# Mutating a nanobody against ribonuclease P protein

Our target was the ribonuclease P protein component from Brevibacillus.

Target sequence: MHRSHRLKKNEQFQAVFQRGSSAANKQFVLYSAKQEGQAAFRAGISVSKKIGNAVVRNRVKRLIREAVARMESDIPVGLDLVIIARPGVEAMTLEAIEQSLLHVMKRAKVIKQAPVHNGKRDGKRG

Starting nanobody, numbered sequentially rather than by an antibody scheme: QVQLQESGGGLVQAGGSLRLSCAASGSDGIILSMGWYRQAPGKQRELVAAIYIIGIAQYANSVKGRFTISRDNAANTVYLQMNSLKPEDTAVYYCNVKVISVERGDQDYWGQGTQVTVSS

The predicted pose of the binder on its target:
Amino acid sequence: MHRSHRLKKNEQFQAVFQRGSSAANKQFVLYSAKQEGQAAFRAGISVSKKIGNAVVRNRVKRLIREAVARMESDIPVGLDLVIIARPGVEAMTLEAIEQSLLHVMKRAKVIKQAPVHNGKRDGKRG
Amino acid sequence: QVQLQESGGGLVQAGGSLRLSCAASGSDGIILSMGWYRQAPGKQRELVAAIYIIGIAQYANSVKGRFTISRDNAANTVYLQMNSLKPEDTAVYYCNVKVISVERGDQDYWGQGTQVTVSS
Repeated sequence: MHRSHRLKKNEQFQAVFQRGSSAANKQFVLYSAKQEGQAAFRAGISVSKKIGNAVVRNRVKRLIREAVARMESDIPVGLDLVIIARPGVEAMTLEAIEQSLLHVMKRAKVIKQAPVHNGKRDGKRG
Repeated sequence: QVQLQESGGGLVQAGGSLRLSCAASGSDGIILSMGWYRQAPGKQRELVAAIYIIGIAQYANSVKGRFTISRDNAANTVYLQMNSLKPEDTAVYYCNVKVISVERGDQDYWGQGTQVTVSS
């Protein structure tokens, strides 16, 4: 995930939590909120200390950033997202993380329902 | 099903302090936020303070600098320390807990309310 797509300021996170909608699956909680404008989407990633030490958490963040980058053309402009990893994510491969993120993005209606199948989305692999 | 146990509140003179607490139990999902809303007679319920899943807090402008929200994650308990109380803080304070689960989605849970009365 390119740095231009990152939420950085506490105020941005607060706005997403205050105004946004949430969805969840086994591995993630996803908040989504509309921006005031139509800029490219931004995403913040939170990995709890329950998931592991700093090395583990940084690896998980890196894998999540890579997974988001693989689907970024499917994410609409004008959205701010907060991605919260749940325990268990630390044991997953990049491909499993990507599929789980795609799943929760669809539940949140951030990404439209997949085309007829396979499609696929072409999730790129790491 | 989440159950909320509220405590604290009461009558206090202006300038005084109170501490509210709310313990959540029975959740089969993830607590997204815990916090407090308040409602004075004839007014709409308004947010006072919330603490979100990643630890970020939010406050109503009218209470910033006077109220502090905190959470004990092990006990799933949220606290509201209310300092420098004013008569306009008089209201019923409701604990609010937002939970999400894969099965049921978003759920809001509300306490029964705790009266806070600030005399001049």

Every structure here came from a model, and every effect on binding was predicted from those structures rather than measured.

## 1. Ile53 to Val and Ile56 to Arg

We began in the nanobody's CDR2 loop, where Ile53 lay against the target's Ile84, and Ile56 against its Phe13 and Gln14. With Val53 and Arg56, the variant was predicted to bind far worse, so the starting design remained our baseline. No reliable complex emerged. Lost hydrophobic bulk or a charge beside Phe13 could have been responsible.

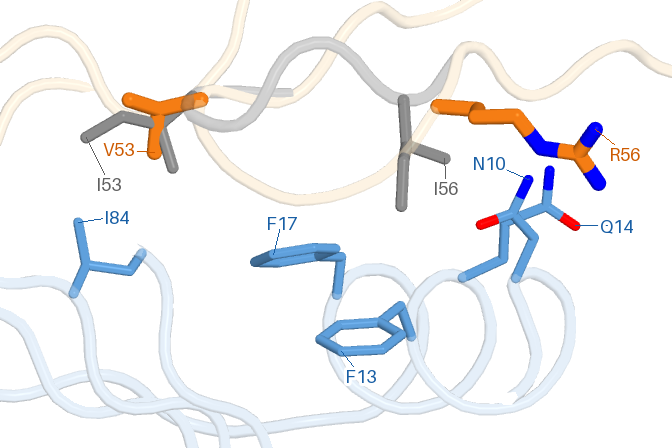
Ile53 to Val and Ile56 to Arg, laid onto the earlier pose, with old side chains gray, new ones orange, and target residues including Phe13, Gln14 and Ile84 blue. Throughout, dashed lines are the polar contacts of just the one model drawn; only those that persist from model to model count as bonds in the text.

## 2. Ile54 to His and Gln58 to Ser

In the same loop, Ile54 nestled among the target's Phe13, Phe17, Ser46 and Ile84, while Gln58 hydrogen-bonded to its Gln18. Predicted binding was far worse with histidine and serine, and neither was kept. The model could not place this nanobody with confidence. A polar ring plausibly suited that greasy patch poorly, though the pair left the blame unresolved.

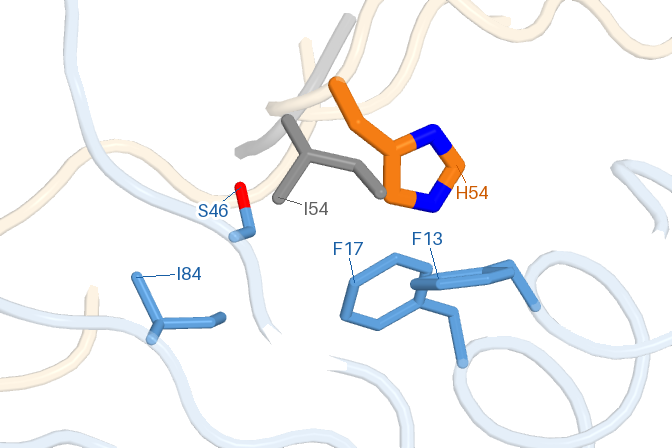
Ile54 to His among target Phe13, Phe17, Ser46 and Ile84.

## 3. Arg104 to Gly

Over in CDR3, Arg104 had no lasting contact with the target. The glycine variant was predicted to bind better and became the baseline. Gly104 only grazed the target's Arg107, so new contacts hardly explained the gain. Removing a positive charge near that arginine may have eased repulsion, or glycine may have relaxed the loop.

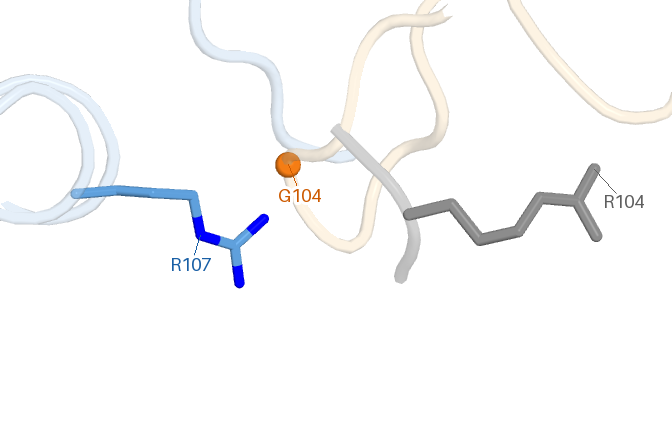
Arg104 to Gly near target Arg107, with the old binder laid onto the new pose.

## 4. Glu103 to Asp

Next door, Glu103 just brushed the target's Arg107. Shortening it to aspartate left predicted binding about the same, and the baseline kept glutamate. Asp103 offered the same charge and the same glancing contact, which probably explained the indifference.

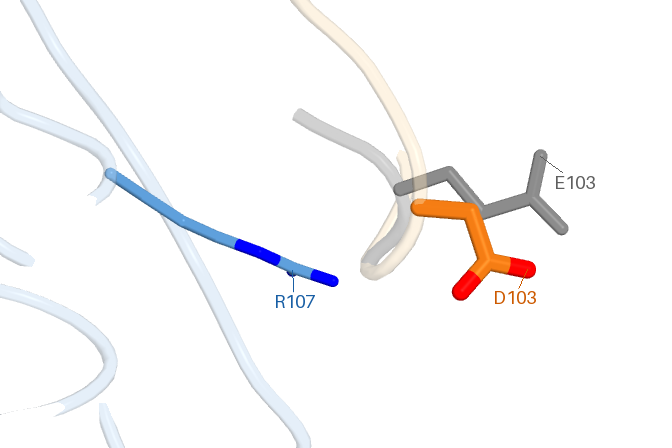
Glu103 to Asp beside target Arg107.

## 5. Ile30 to Val and Ile54 to Val

Ile30, in CDR1, rested on the target's Val29 and Arg86, and Ile54 sat in the patch around its Phe13 and Phe17. Trimming both gave a variant predicted to bind far worse, which was dropped. Val30 kept its partners, and the nanobody's Leu32 gained contact with Val29, but Val54 no longer reached Phe13. That hinted at an underfilled patch, although neither mutation was tested alone.

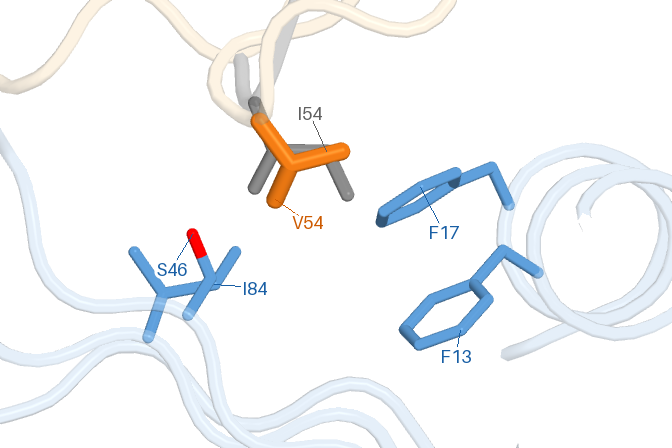
Ile54 to Val with target Phe13, Phe17, Ser46 and Ile84.

## 6. Ile53 to Leu

What about changing shape at constant size? The nanobody's Ile53, which touched the target's Ile84, became its isomer leucine. This variant was predicted to bind worse, and isoleucine stayed. Leu53 still met Ile84, so the difference may have lain in how snugly the relocated branch fitted.

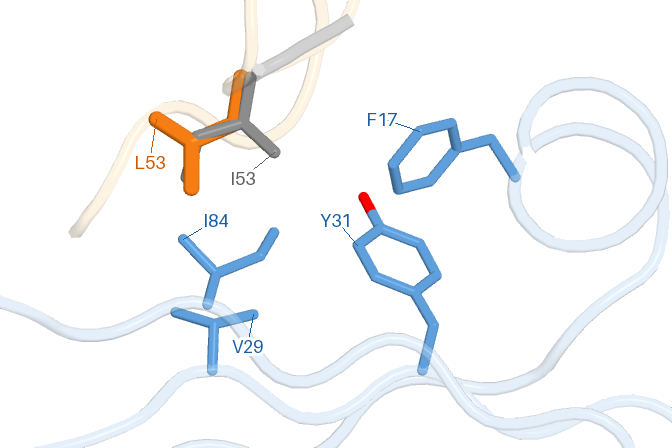
Ile53 to Leu near target Phe17, Val29, Tyr31 and Ile84.

## 7. Tyr52 to Gln

Tyr52 of CDR2 leaned on the target's Phe17. With glutamine there, the nanobody was predicted to bind far worse, leaving the baseline unchanged. There was no trustworthy pose to inspect, but a flexible amide was probably a poor substitute for a broad ring against phenylalanine.

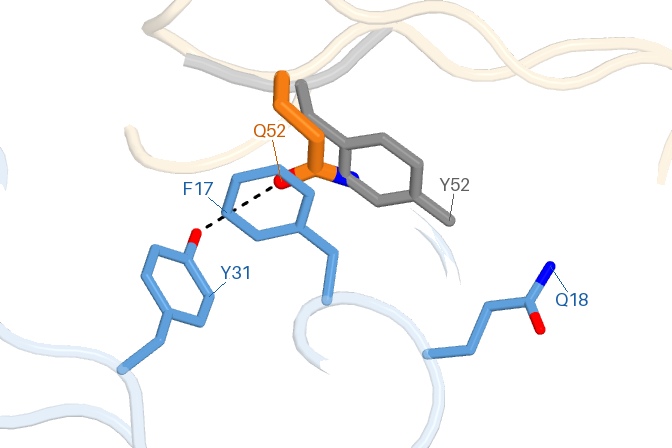
Tyr52 to Gln near target Phe17, Gln18 and Tyr31.

## 8. Glu103 to Asp and Asp106 to Ala

Back in CDR3, Glu103 skimmed the target's Arg107, and Asp106 hydrogen-bonded to its Ser22. The double mutant was predicted to bind far worse and was set aside. Asp103 still skimmed Arg107, while Ala106 kept only a faint touch on Ser22. Because Asp103 alone had been neutral, the likely cause was the alanine, whose side chain could not hydrogen-bond.

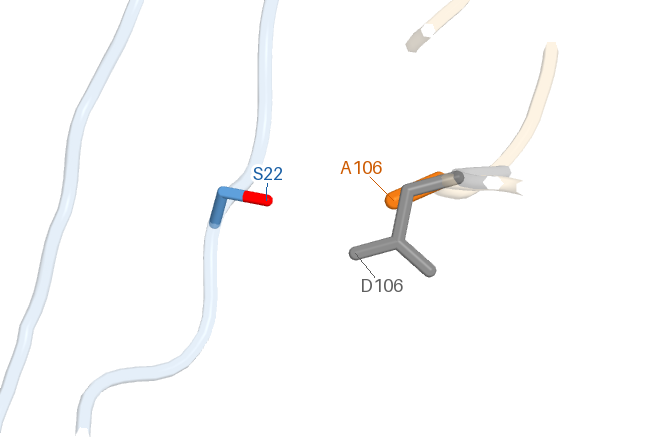
Asp106 to Ala beside target Ser22.

## 9. Glu103 to Asp and Gly105 to Pro

Here Glu103, at the fringe of the target's Arg107, again became aspartate, while Gly105, which had no stable target partner, became proline. The prediction was for better binding, and both mutations entered the baseline.

Asp103 now formed a backbone-to-backbone hydrogen bond with the target's Ala24, plus a backbone hydrogen bond to Arg107. The nanobody's Val102 gave up its own bond to Arg107 and gained contact with the target's Lys26. Pro105 itself made no consistent contact. Since aspartate alone had changed little, proline's restricted backbone may have reshaped the loop to its neighbours' advantage, though proline was never tried separately.

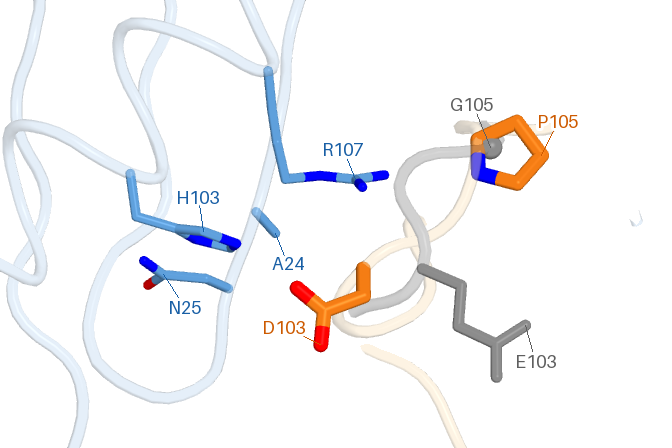
Glu103 to Asp and Gly105 to Pro with target Ala24, Asn25, His103 and Arg107.

## 10. Ile100 to Phe and Val102 to Trp

In CDR3, Ile100 lay along the target strand from Ser22 to Ala24, and Val102 met its Asn25 and Lys26. Aromatic rings at both positions made predicted binding far worse, so the baseline held. Phe100 kept the same partners, Trp102 shifted to Ala24 and Asn25, and the nanobody's Asp103 lost its backbone bond with Ala24. The added bulk may have pried the loop from the strand.

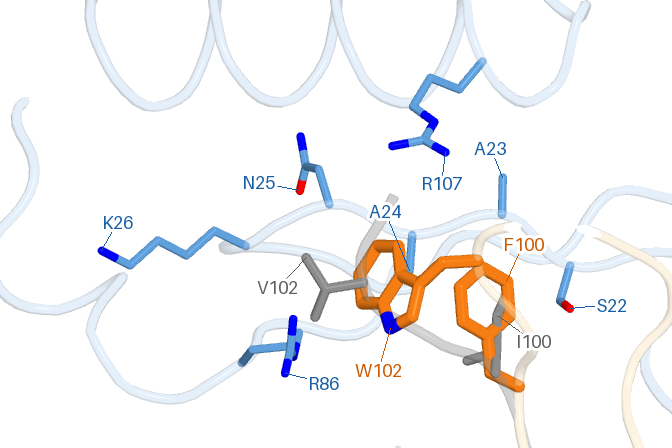
Ile100 to Phe and Val102 to Trp with target Ser22 through Lys26, Arg86 and Arg107.

## 11. Ile53 to Val

In this baseline, Ile53 of CDR2 touched the target's Phe17 as well as Ile84. Valine, this time alone, was predicted to bind far worse and was discarded. The model found no convincing arrangement for the complex. Taken with the leucine result, this suggested that both the size and the branching of isoleucine mattered.

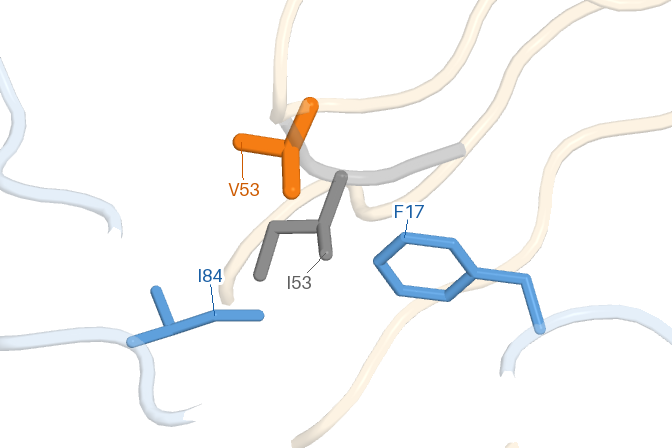
Ile53 to Val near target Phe17 and Ile84.

## 12. Ile100 to Leu and Ser101 to Ile

The nanobody's Ile100 covered the target's Ser22, Ala23 and Ala24, while Ser101 only just reached Ala24. Leucine and isoleucine together were predicted to bind far worse, and neither went forward. Leu100 stayed on the strand, Ile101 found no steady partner, and neighbouring Val102 lost the target's Lys26. Either mutation might have disturbed the way the loop lay.

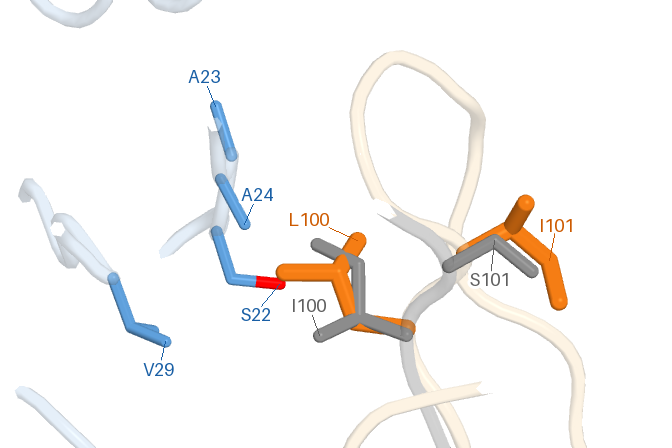
Ile100 to Leu and Ser101 to Ile with target Ser22, Ala23, Ala24 and Val29.

## 13. Leu32 to Phe

Leu32 of CDR1 sat against the target's Tyr31. Enlarging it to phenylalanine gave far worse predicted binding, so leucine remained. The ring reached Phe17 as well as Tyr31, and the nanobody's Val102 regained its backbone bond to the target's Arg107. However, Ile100 lost the target's Ala23 and Ala24, and Val102 lost Lys26. Extra contact in one loop apparently came at the cost of unseating another.

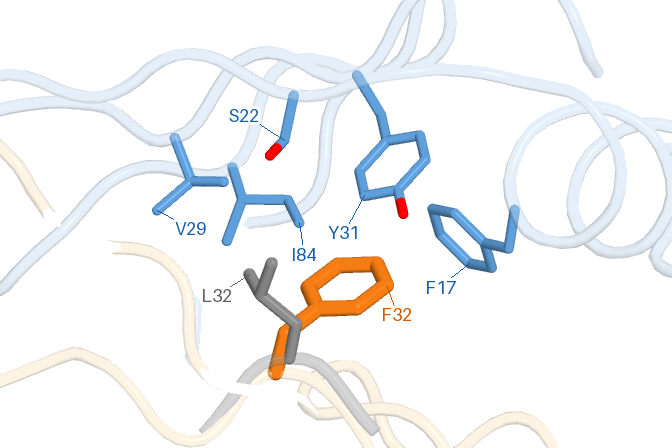
Leu32 to Phe among target Phe17, Ser22, Val29, Tyr31 and Ile84.

## 14. Tyr52 to Gly

We returned to the nanobody's Tyr52, still resting on the target's Phe17. The glycine variant was predicted to bind far worse and was not retained. As with glutamine, its position on the target was uncertain, which strengthened the inference that the aromatic ring helped seat CDR2.

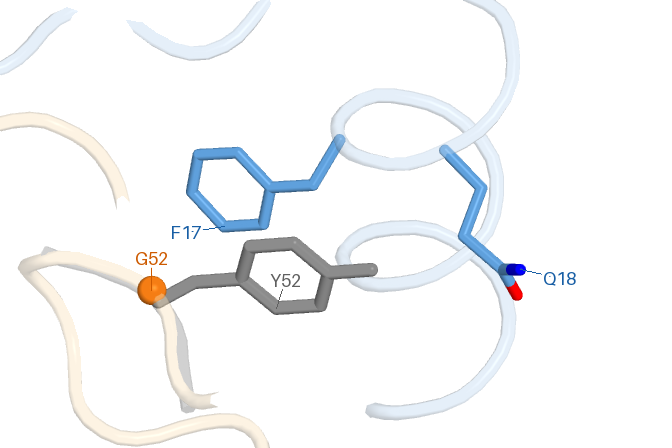
Tyr52 to Gly near target Phe17 and Gln18.

## 15. Asp28 to Thr and Gln58 to Ser

Asp28 in CDR1 had no persistent target contact, whereas Gln58 in CDR2 touched the target's Gln14 and hydrogen-bonded to its Gln18. With threonine and serine, the nanobody was predicted to bind better, and this became the baseline. Thr28 found no regular partner either, and Ser58 kept only Gln14, so the contacts did not explain the gain, and neither mutation could take sole credit. Serine's acceptance here did point toward His54 as the trouble in variant 2.

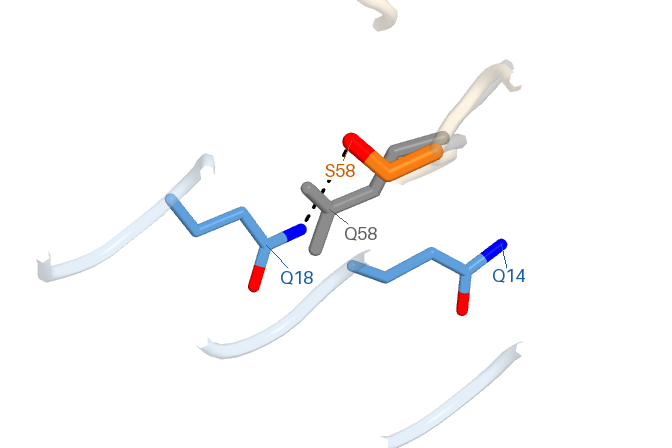
Gln58 to Ser beside target Gln14 and Gln18.

## 16. Ile56 to Trp

Ile56 of CDR2 spanned Phe13, Gln14 and Phe17 on a target helix. Tryptophan was predicted to bind worse, and the baseline stood. Trp56 held only Gln14, which the nanobody's Ser58 now lost. The large ring probably could not tuck against the phenylalanines as isoleucine had.

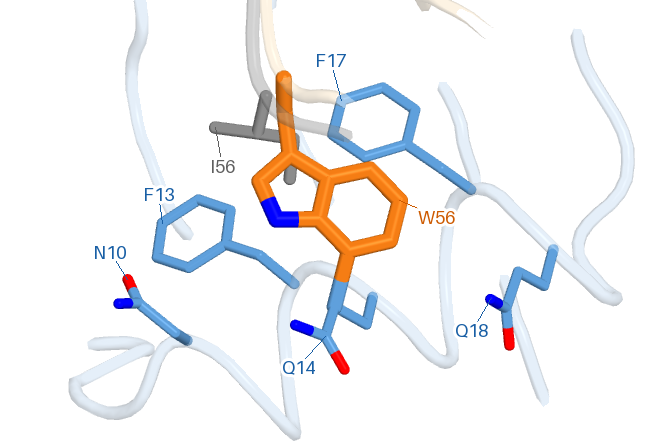
Ile56 to Trp with target Asn10, Phe13, Gln14, Phe17 and Gln18.

## 17. Leu32 to Ile

The nanobody's Leu32, lying against the target's Tyr31, was exchanged for its isomer. Predicted binding was worse, so leucine was kept. Ile32 made a backbone hydrogen bond to Tyr31 in place of the packing, and the nanobody's Ser58 lost the target's Gln14. Branching nearer the backbone may have suited the tyrosine ring less well.

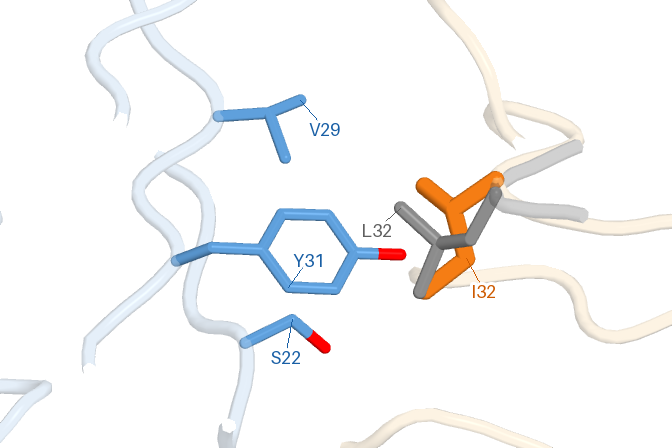
Leu32 to Ile near target Ser22, Val29 and Tyr31.

## What the predictions favored

The best design was variant 15, which carried Asp28 to Thr, Gln58 to Ser, Glu103 to Asp, Arg104 to Gly and Gly105 to Pro. It was predicted to bind far better than the start, with a confidently modelled interface.

Final sequence: QVQLQESGGGLVQAGGSLRLSCAASGSTGIILSMGWYRQAPGKQRELVAAIYIIGIASYANSVKGRFTISRDNAANTVYLQMNSLKPEDTAVYYCNVKVISVDGPDQDYWGQGTQVTVSS

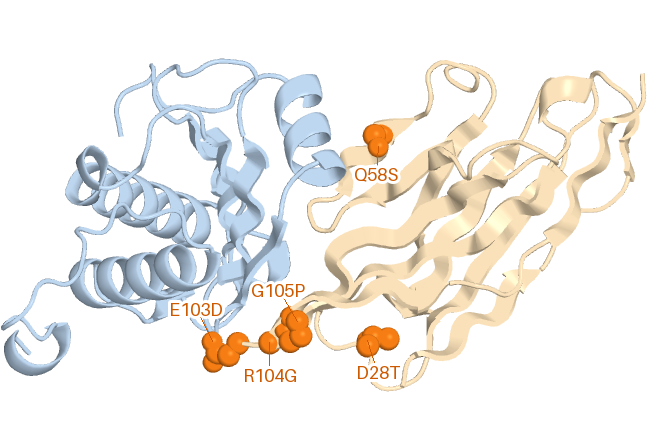
The whole final complex, with the target pale blue, the nanobody pale orange, and side chains that differ from the start as orange spheres.

So what did this target want? Around its Phe13, Phe17 and Ile84, the predictions favored a closely fitted hydrophobic CDR2, with an aromatic Tyr52 and isoleucines at 54 and 56. Isoleucine was also preferred at 53, although it was not among the final design's main contacts. In CDR1, Leu32 suited the target's Tyr31, and Ile30 covered its Val29 and Arg86.

Along the target's Ser22 to Lys26, the favored CDR3 had aliphatic Ile100 and Val102, backbone hydrogen bonding from Asp103, and an Asp106 side chain able to bond to Ser22, with glycine and proline between those aspartates.

The predictions argued against shrinking, enlarging, rebranching or adding polarity to the hydrophobic contact residues, although several were only changed in pairs, and against removing the bond to Ser22. The predicted gains came from the edges of the interface, with that hydrophobic core left intact.